# Nanobody recognition of a CR-type domain-containing protein

The target was a CR-type domain-containing protein from Planctomycetota: MRPMNPRVKELQTVEVPCAFCGGKGRDAFGVMSWLSTCYVCFGRKEVSVVEPFKECRYCKGTGIEPKNGRVSCIVCKGYGVVHVEKQSTECPTCKGTAVNQGPASYCWPCHGKGEVPRG

The starting nanobody, numbered sequentially rather than by an antibody scheme, was: QVQLVESGGGLVQAGGSLRLSCAASGYGFYIYVMGWFRQAPGKEREGVAAMNWDNGRTLYADSVKGRFTISRDKGKNTVYLQMDSLKPEDTATYYCAALIYLEDGELYYQWGQGTQVTVSS

This is the structural model for those sequences.
């Protein structure tokens, strides 16, 4: 319900700890041999996400790619969370699991979110 | 295999500009980071600029902030370095580097052969 006056709440980004490096800003997995900094947040320790958001179900919030324990999650890009639409429903393909039963990959129809916009 | 090919180096007068390009070619690979290093004679190689391939976040050496801009064209697997307000101190061999993940599970850095940038006073 919106008031008549311009107290409109806009969807905004917020800063959350970078999950891939655990908020440390450091190259925790030794993949940035020429920089000692996390390649997801580049030392900022935080990442900007659009509200609303939920824990990334594919990597279980770690920001780490389940198929390779040394690189950022392909779904959340290392952030540990993903933006979801306010009006969304369980993905009918993966039934909310965010995973494909194939070679350990994310659910393509929902892009690994486990939810799809309500059509 | 993945190969990185740099171009755009040359001789330029102080205050001038150059644009370097680096294209990644091959198949069966994913790029996580691309960036640029440089090495002047008698000095250690130093990082100049880097970009996270997916989110576009950038990192610059303090000595080039405000003068150099890294950008990309994801469709061409190409990273660019726009170098403005060049100084003689920018004279170096510039190397493209990329953090690559091959579909067979190998993670490694690939390096280009380098391109010379010479800034005359």

All structures and effects on binding described here came from computational prediction, not from laboratory experiments.

## CDR3 at target Val31 and Tyr39

The first candidate carried L99Q in the binder's CDR3, where leucine had rested against Val31 and Tyr39 of the target. The replacement was predicted to be severely damaging, and the starting design remained the current lead. The glutamine variant could not be placed reliably on the target, so its contacts were unknown. A polar amide was probably a poor substitute for leucine between an aliphatic side chain and an aromatic ring.

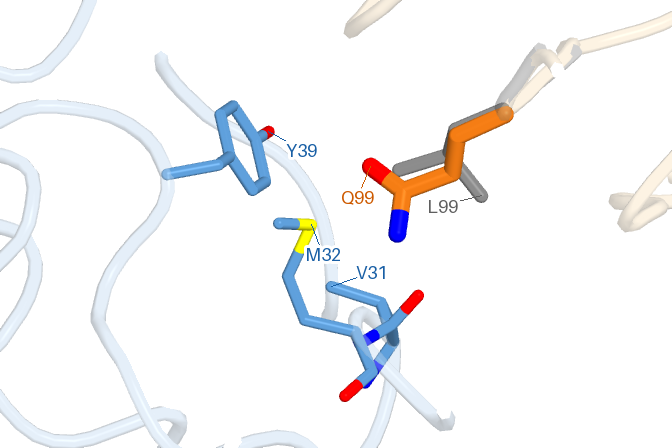
L99Q, overlaid on the earlier design's pose, near target Val31, Met32 and Tyr39, with the old side chain gray, the new one orange and target residues blue. Dashes in these pictures mark polar contacts in a single prediction; the discussion ignores those that don't recur across predictions.

## CDR2 beside target Arg44

R57Y altered a CDR2 arginine that lay against target Cys41, Phe42 and Arg44, its positive charge close to that of Arg44. This was predicted to be advantageous, and the candidate became the current lead. Tyrosine kept the same partners, while binder Tyr32 and Tyr109 gained hydrogen bonds to the target backbone at Ser72 and Val31, respectively. The likely benefit was relief of charge repulsion without loss of packing.

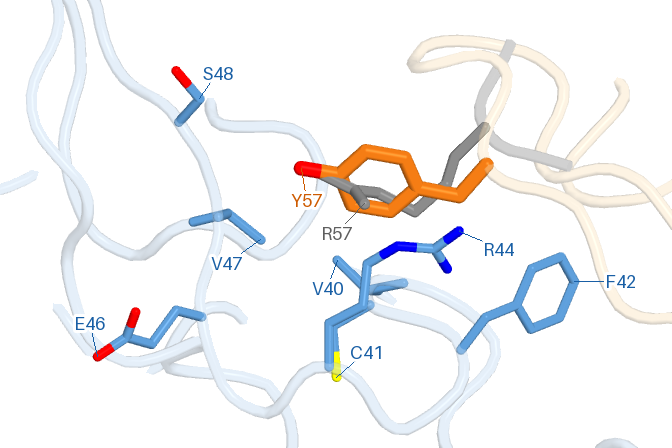
R57Y beside target Cys41, Phe42 and Arg44.

Y57H then put a smaller, more polar ring in place of the tyrosine that covered those target residues. The prediction was that this would be damaging. Histidine still met Phe42 and Arg44 but no longer touched Cys41, suggesting that an aromatic ring alone was not enough.

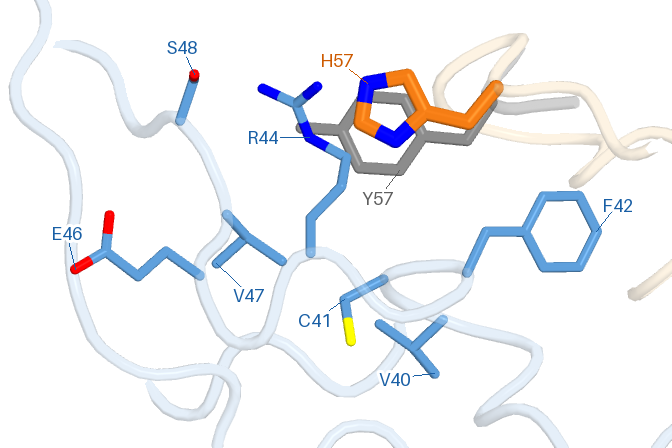
Y57H with target Cys41, Phe42 and Arg44.

With Y57L, the same tyrosine on target Cys41, Phe42 and Arg44 gave way to an aliphatic residue. Leucine was predicted to be tolerated, with no clear gain, so tyrosine stayed. All of those contacts survived. The site apparently asked for uncharged, hydrophobic bulk more than for a ring or a hydroxyl.

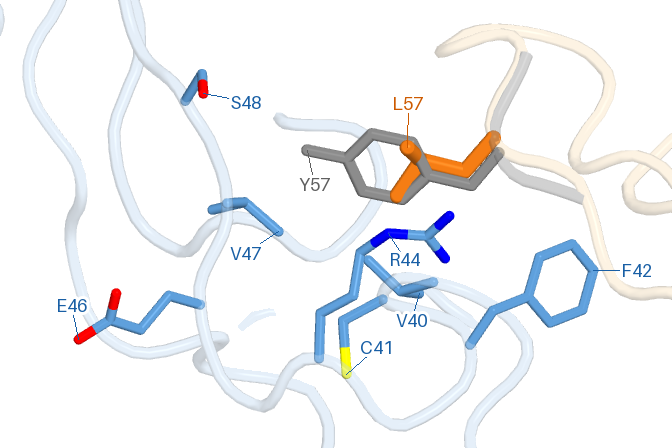
Y57L against target Cys41, Phe42 and Arg44.

## CDR1 and CDR3 around target Val71

In CDR1, Y32I replaced a tyrosine that touched target Tyr39 and Val71 and hydrogen-bonded to the backbone of Ser72. The candidate was predicted to be tolerated and was not taken forward. Isoleucine preserved the nonpolar contacts without the hydrogen bond, and binder Asp54 formed a salt bridge with target Lys77. Either the lost bond mattered little or the salt bridge offset it.

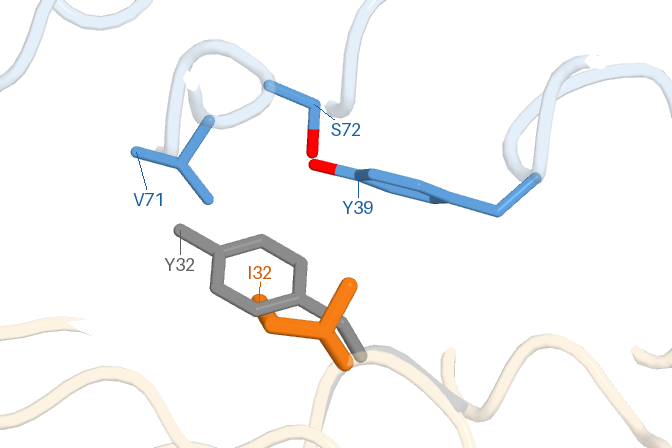
Y32I near target Tyr39, Val71 and Ser72.

L107I moved the branch point of a CDR3 side chain whose partner in the current lead was target Val71. It was predicted to be advantageous and was carried forward. Isoleucine reached Asn68 as well as Val71, and binder Tyr30, Tyr32 and Glu103 picked up target Lys77, Ile74 and Trp108, respectively. Binder Tyr32 left target Tyr39, and binder Tyr109 lost its hydrogen bond to Val31. Since the two isomers have much the same size and hydrophobicity, shape probably made the difference, letting the loops settle differently.

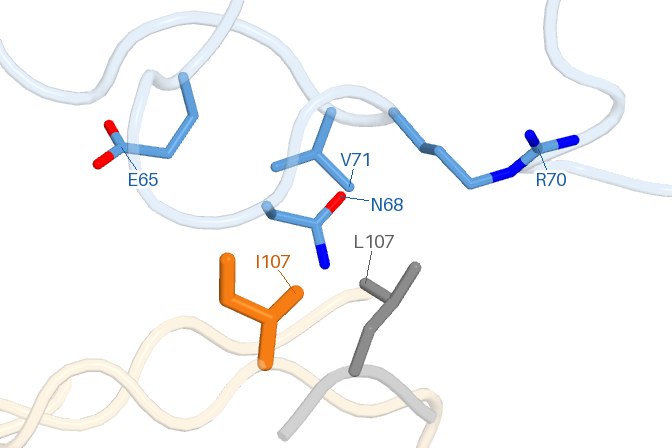
L107I with target Glu65, Asn68, Arg70 and Val71.

## CDR2 from target Trp34 to Tyr79

N55G removed a CDR2 side chain at a position that hydrogen-bonded to target Tyr79 and to the backbone of Val40. The loss was predicted to be highly damaging. Glycine made only a glancing contact with Tyr79, although binder Asn52 took up a hydrogen bond to the Val40 backbone. That rearrangement seemed unable to replace an amide linking two separate stretches of the target, and glycine may also have loosened the loop.

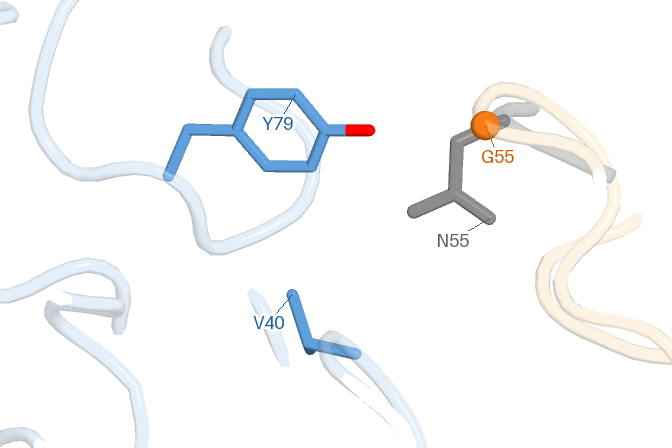
N55G near target Val40 and Tyr79.

Y57N exchanged the binder tyrosine on target Cys41, Phe42 and Arg44 for a short amide, and was predicted to be damaging. Asparagine retained Phe42 and Arg44 but, like histidine, lost Cys41. Elsewhere, binder Leu59 gained target Thr37 and binder Val33 lost target Tyr39. The result strengthened the inference that position 57 needed enough nonpolar surface to cover the cysteine.

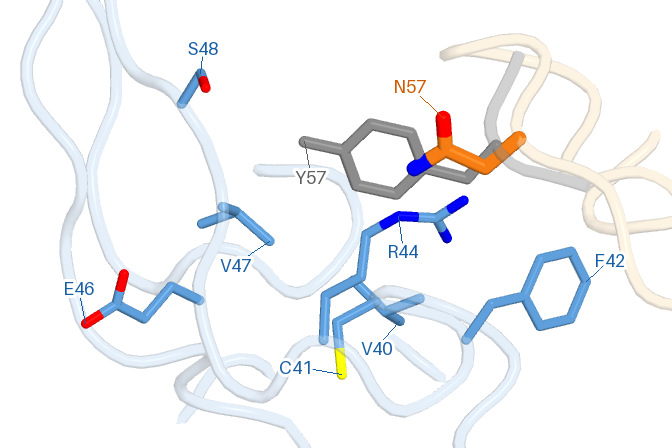
Y57N beside target Cys41, Phe42 and Arg44.

Next door, T58N changed a threonine that only brushed target Phe42 and Arg44. Asparagine was predicted to be tolerated, and the current lead stood. The new side chain was just as loosely engaged. Small shifts elsewhere, in which binder Tyr109 gained target Val31 while binder Leu99 lost it, appeared to cancel out.

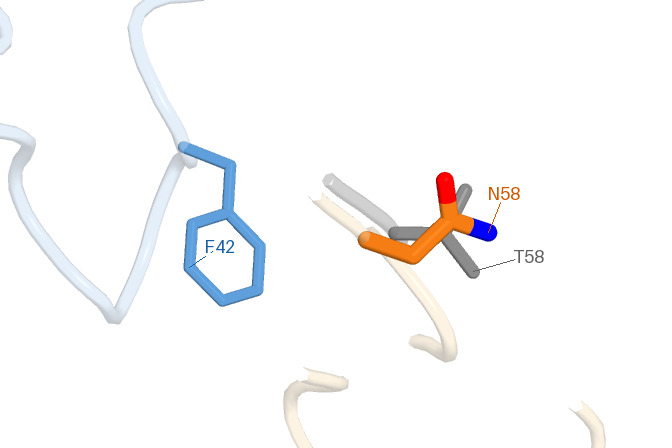
T58N near target Phe42.

L59W enlarged a CDR2 residue that sat against target Leu35 and Phe42. Tryptophan was predicted to be advantageous here, and the candidate became the current lead. The indole kept both partners and extended to target Trp34. Binder Asp54 also gained a hydrogen bond to target Tyr79, while binder Tyr57 gave up Phe42. A broad ring probably covered this cluster of hydrophobic side chains more completely than leucine could.

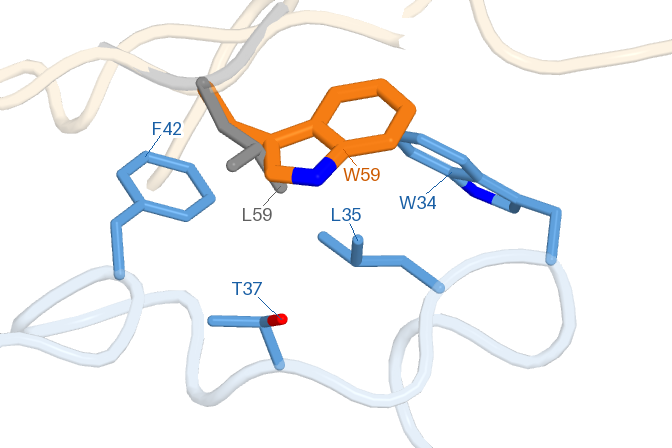
L59W among target Trp34, Leu35, Thr37 and Phe42.

T58I offered a hydrophobic alternative to the binder threonine at the fringe of target Phe42 and Arg44. This replacement was predicted to be tolerated and was not retained. Isoleucine scarcely touched either residue, and nothing else changed. With polar and nonpolar replacements behaving alike, this side chain seemed to contribute little to recognition.

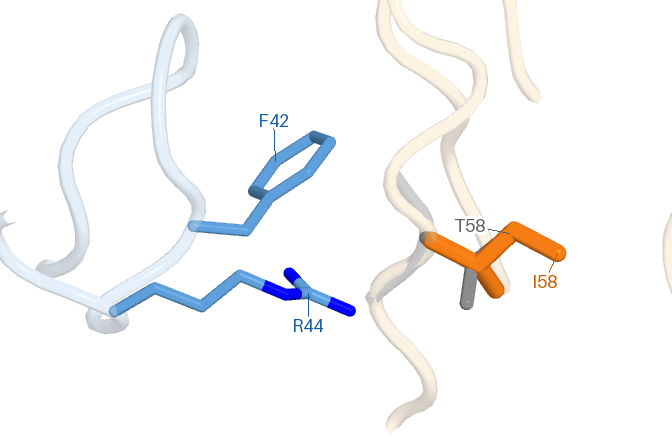
T58I near target Phe42 and Arg44.

In N55Y, a large ring replaced the binder asparagine that bridged the target's Val40 backbone and Tyr79. The effect was predicted to be severely damaging. Tyrosine leaned on Lys77 and Tyr79 but made neither of the original hydrogen bonds, and binder Asp54 traded its bond to Tyr79 for a salt bridge with Lys77. Taken with the glycine result, this pointed to a need for asparagine's particular reach and bonding geometry, which added bulk could not supply.

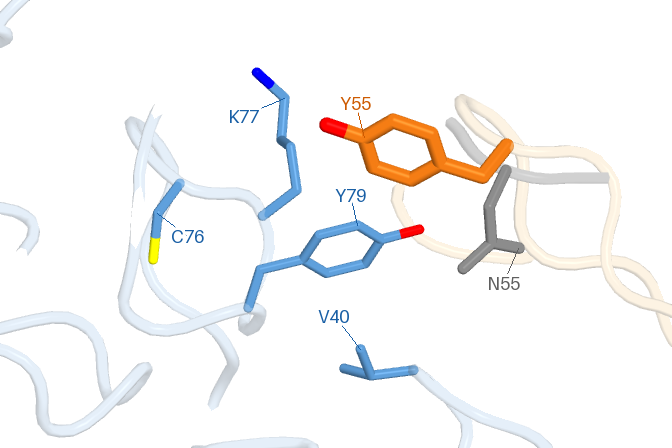
N55Y with target Val40, Cys76, Lys77 and Tyr79.

## CDR3 and CDR1 along target Val31, Val71 and Ile74

Y101H shortened a CDR3 tyrosine that lay on target Ile74. It was predicted to be damaging. Histidine still touched Ile74 and added Glu65, but binder Tyr32 lost its own contact with Ile74. The smaller, more polar ring may have been a poorer cover for the isoleucine, though the contacts explained the result only in part.

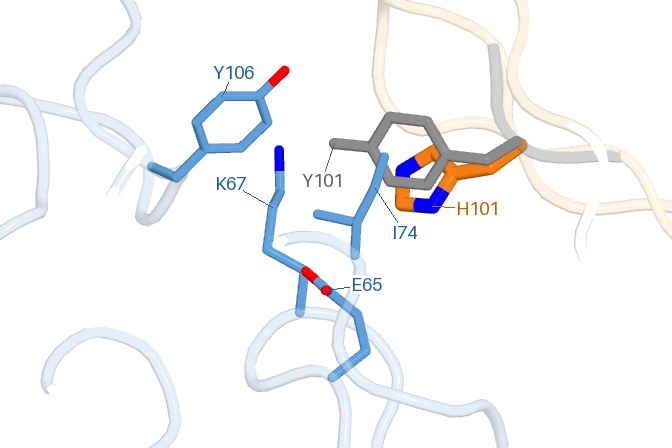
Y101H among target Glu65, Lys67, Ile74 and Tyr106.

I107L restored the original leucine where binder isoleucine touched target Asn68 and Val71. The reversal was predicted to be damaging, so isoleucine stayed. Leucine held only Val71. Binder Tyr32 lost target Ile74 and binder Asp54 its bond to target Tyr79, although binder Ala97 gained target Trp34. The preference for the beta-branched isomer thus held with Trp59 present in the binder, again suggesting a matter of shape.

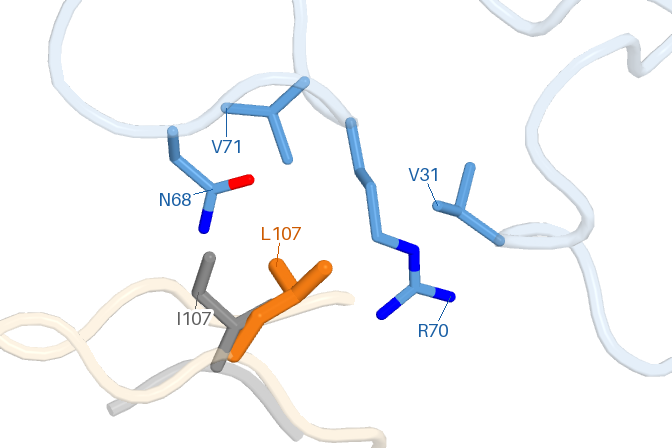
I107L, with the old binder overlaid on the new pose, near target Val31, Asn68, Arg70 and Val71.

L99K introduced a positive charge where the binder's leucine met target Val31 and Tyr39. The candidate was predicted to be strongly damaging. Lysine merely grazed Val31 and Val71 and left Tyr39, while binder Tyr32 and Asp54 lost their links to target Ile74 and Tyr79. A charged group in these nonpolar surroundings would probably shed water without finding a compensating partner.

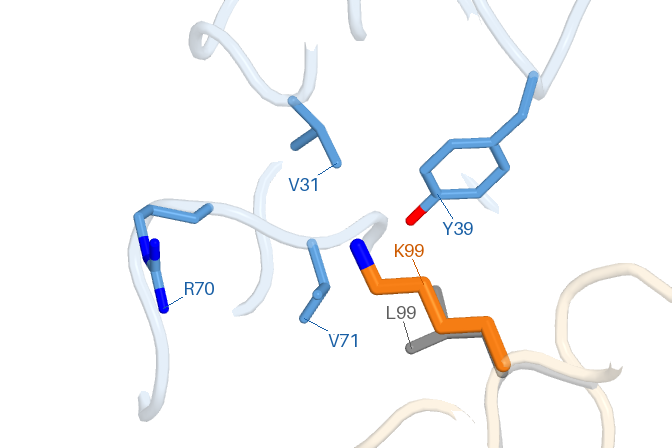
L99K near target Val31, Tyr39, Arg70 and Val71.

Y101Q substituted a flexible amide for the binder ring on target Ile74, a change predicted to be damaging. Glutamine found no lasting contact with the target. In CDR1, Tyr30 lost target Lys77 and Tyr32 lost target Ser72, and gains by binder Thr58 and Tyr109 apparently did not compensate. Both replacements at position 101 disturbed CDR1 contacts, so the tyrosine may have helped to position that loop.

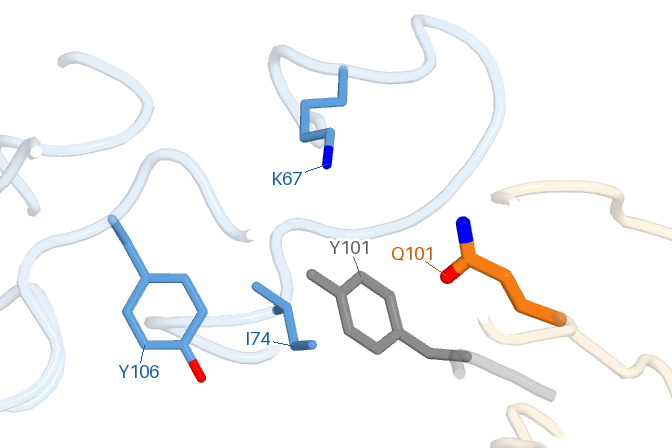
Y101Q with target Lys67, Ile74 and Tyr106.

Y32M replaced the CDR1 tyrosine, which in the current lead touched target Val71, Ser72 and Ile74 and hydrogen-bonded to the Ser72 backbone. Methionine was predicted to be tolerated, leaving the current lead unchanged. It kept Val71 and Ser72 but lost Ile74 and the hydrogen bond, amid mixed gains and losses elsewhere. As with isoleucine, a hydrophobic side chain against Val71 seemed sufficient.

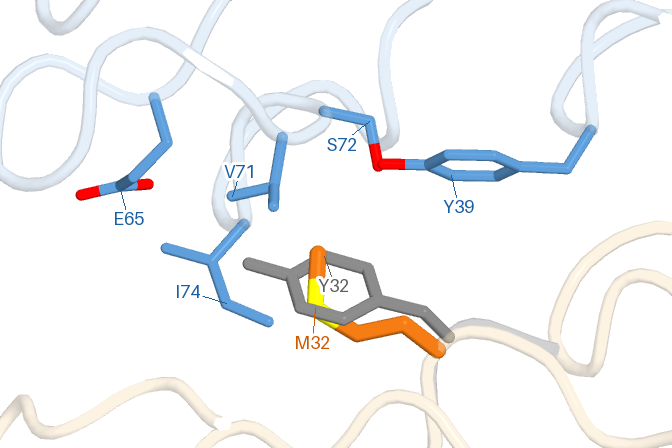
Y32M near target Val71, Ser72 and Ile74.

L99H placed a polar ring at the binder position occupied by leucine against target Val31 and Tyr39. Histidine was predicted to be damaging, though not to the extreme degree of glutamine or lysine. It touched Val31 and Val71 but not Tyr39, and binder Tyr32 lost some packing with target Ser72. The ring may have preserved part of the fit, yet every polar replacement tried here fell short of leucine.

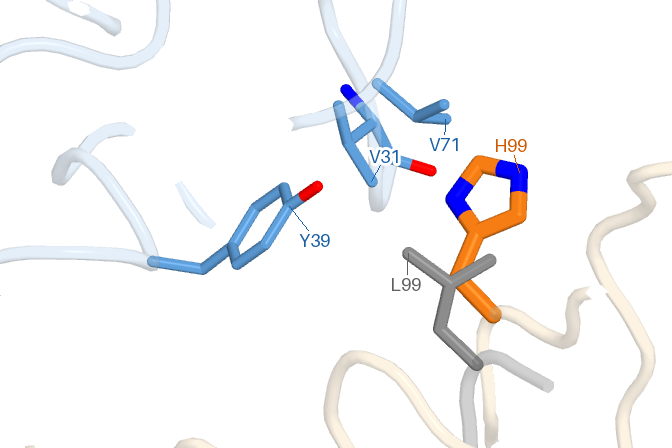
L99H among target Val31, Tyr39 and Val71.

Y32K brought a charged side chain to the CDR1 site where tyrosine covered target Val71, Ser72 and Ile74 and bonded to the Ser72 backbone. This was predicted to be damaging. Lysine touched Tyr39 and hydrogen-bonded to both the backbone and side chain of Ser72, but abandoned Val71 and Ile74. Binder Asp54 and Asn55 also lost their bonds to target Tyr79. Since isoleucine and methionine had both kept Val71, nonpolar contact there appeared to be worth more than extra hydrogen bonding to Ser72.

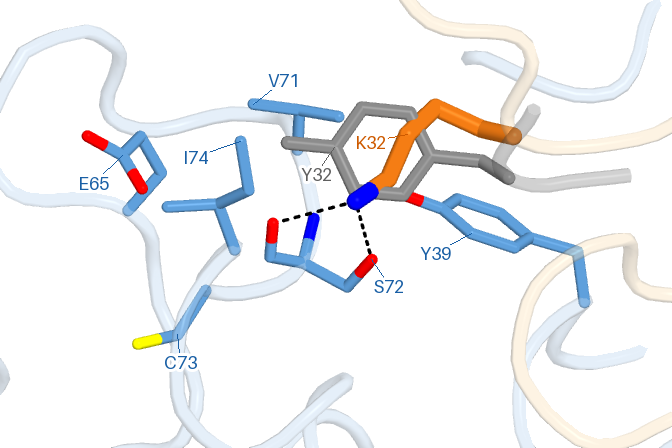
Y32K with target Tyr39, Val71, Ser72 and Ile74.

## The whole interface

The best design combined R57Y, L107I and L59W. It was predicted to bind far better than the starting nanobody, and its interface was modelled with confidence.

Its sequence was: QVQLVESGGGLVQAGGSLRLSCAASGYGFYIYVMGWFRQAPGKEREGVAAMNWDNGYTWYADSVKGRFTISRDKGKNTVYLQMDSLKPEDTATYYCAALIYLEDGEIYYQWGQGTQVTVSS

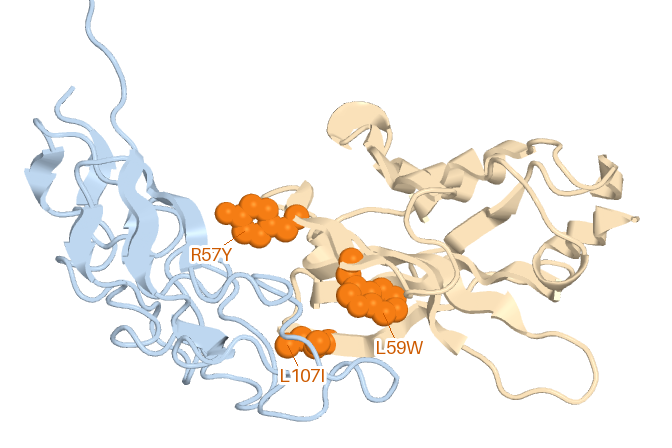
The final complex, with the target pale blue, the binder pale orange and the side chains that differ from the start shown as orange spheres.

The predictions favored a largely hydrophobic binding surface secured by a few well-placed hydrogen bonds. Two binder positions were especially sensitive. Position 99 called for a nonpolar leucine against target Val31 and Tyr39, and position 55 for an asparagine able to bond to both the target's Val40 backbone and Tyr79.

In CDR2, the predictions also favored an uncharged, hydrophobic residue at 57, tyrosine or leucine, beside target Cys41 and Arg44, and a broad tryptophan at 59 over target Trp34, Leu35 and Phe42. In CDR3, they preferred tyrosine at 101 on target Ile74 and isoleucine over leucine at 107, next to target Asn68 and Val71. Binder position 32 accepted aromatic or aliphatic hydrophobic residues against target Val71, while position 58 was indifferent to the replacements tried. Binder Val33, Phe37, Ala50, Asn52 and Tyr109 also contacted the target but were never varied, so their preferences remained open.

The predictions argued against a positive charge at binder positions 32, 57 or 99, against polar histidine or amide side chains at 57, 99 or 101, and against either removing the side chain at 55 or swapping it for a bulky ring.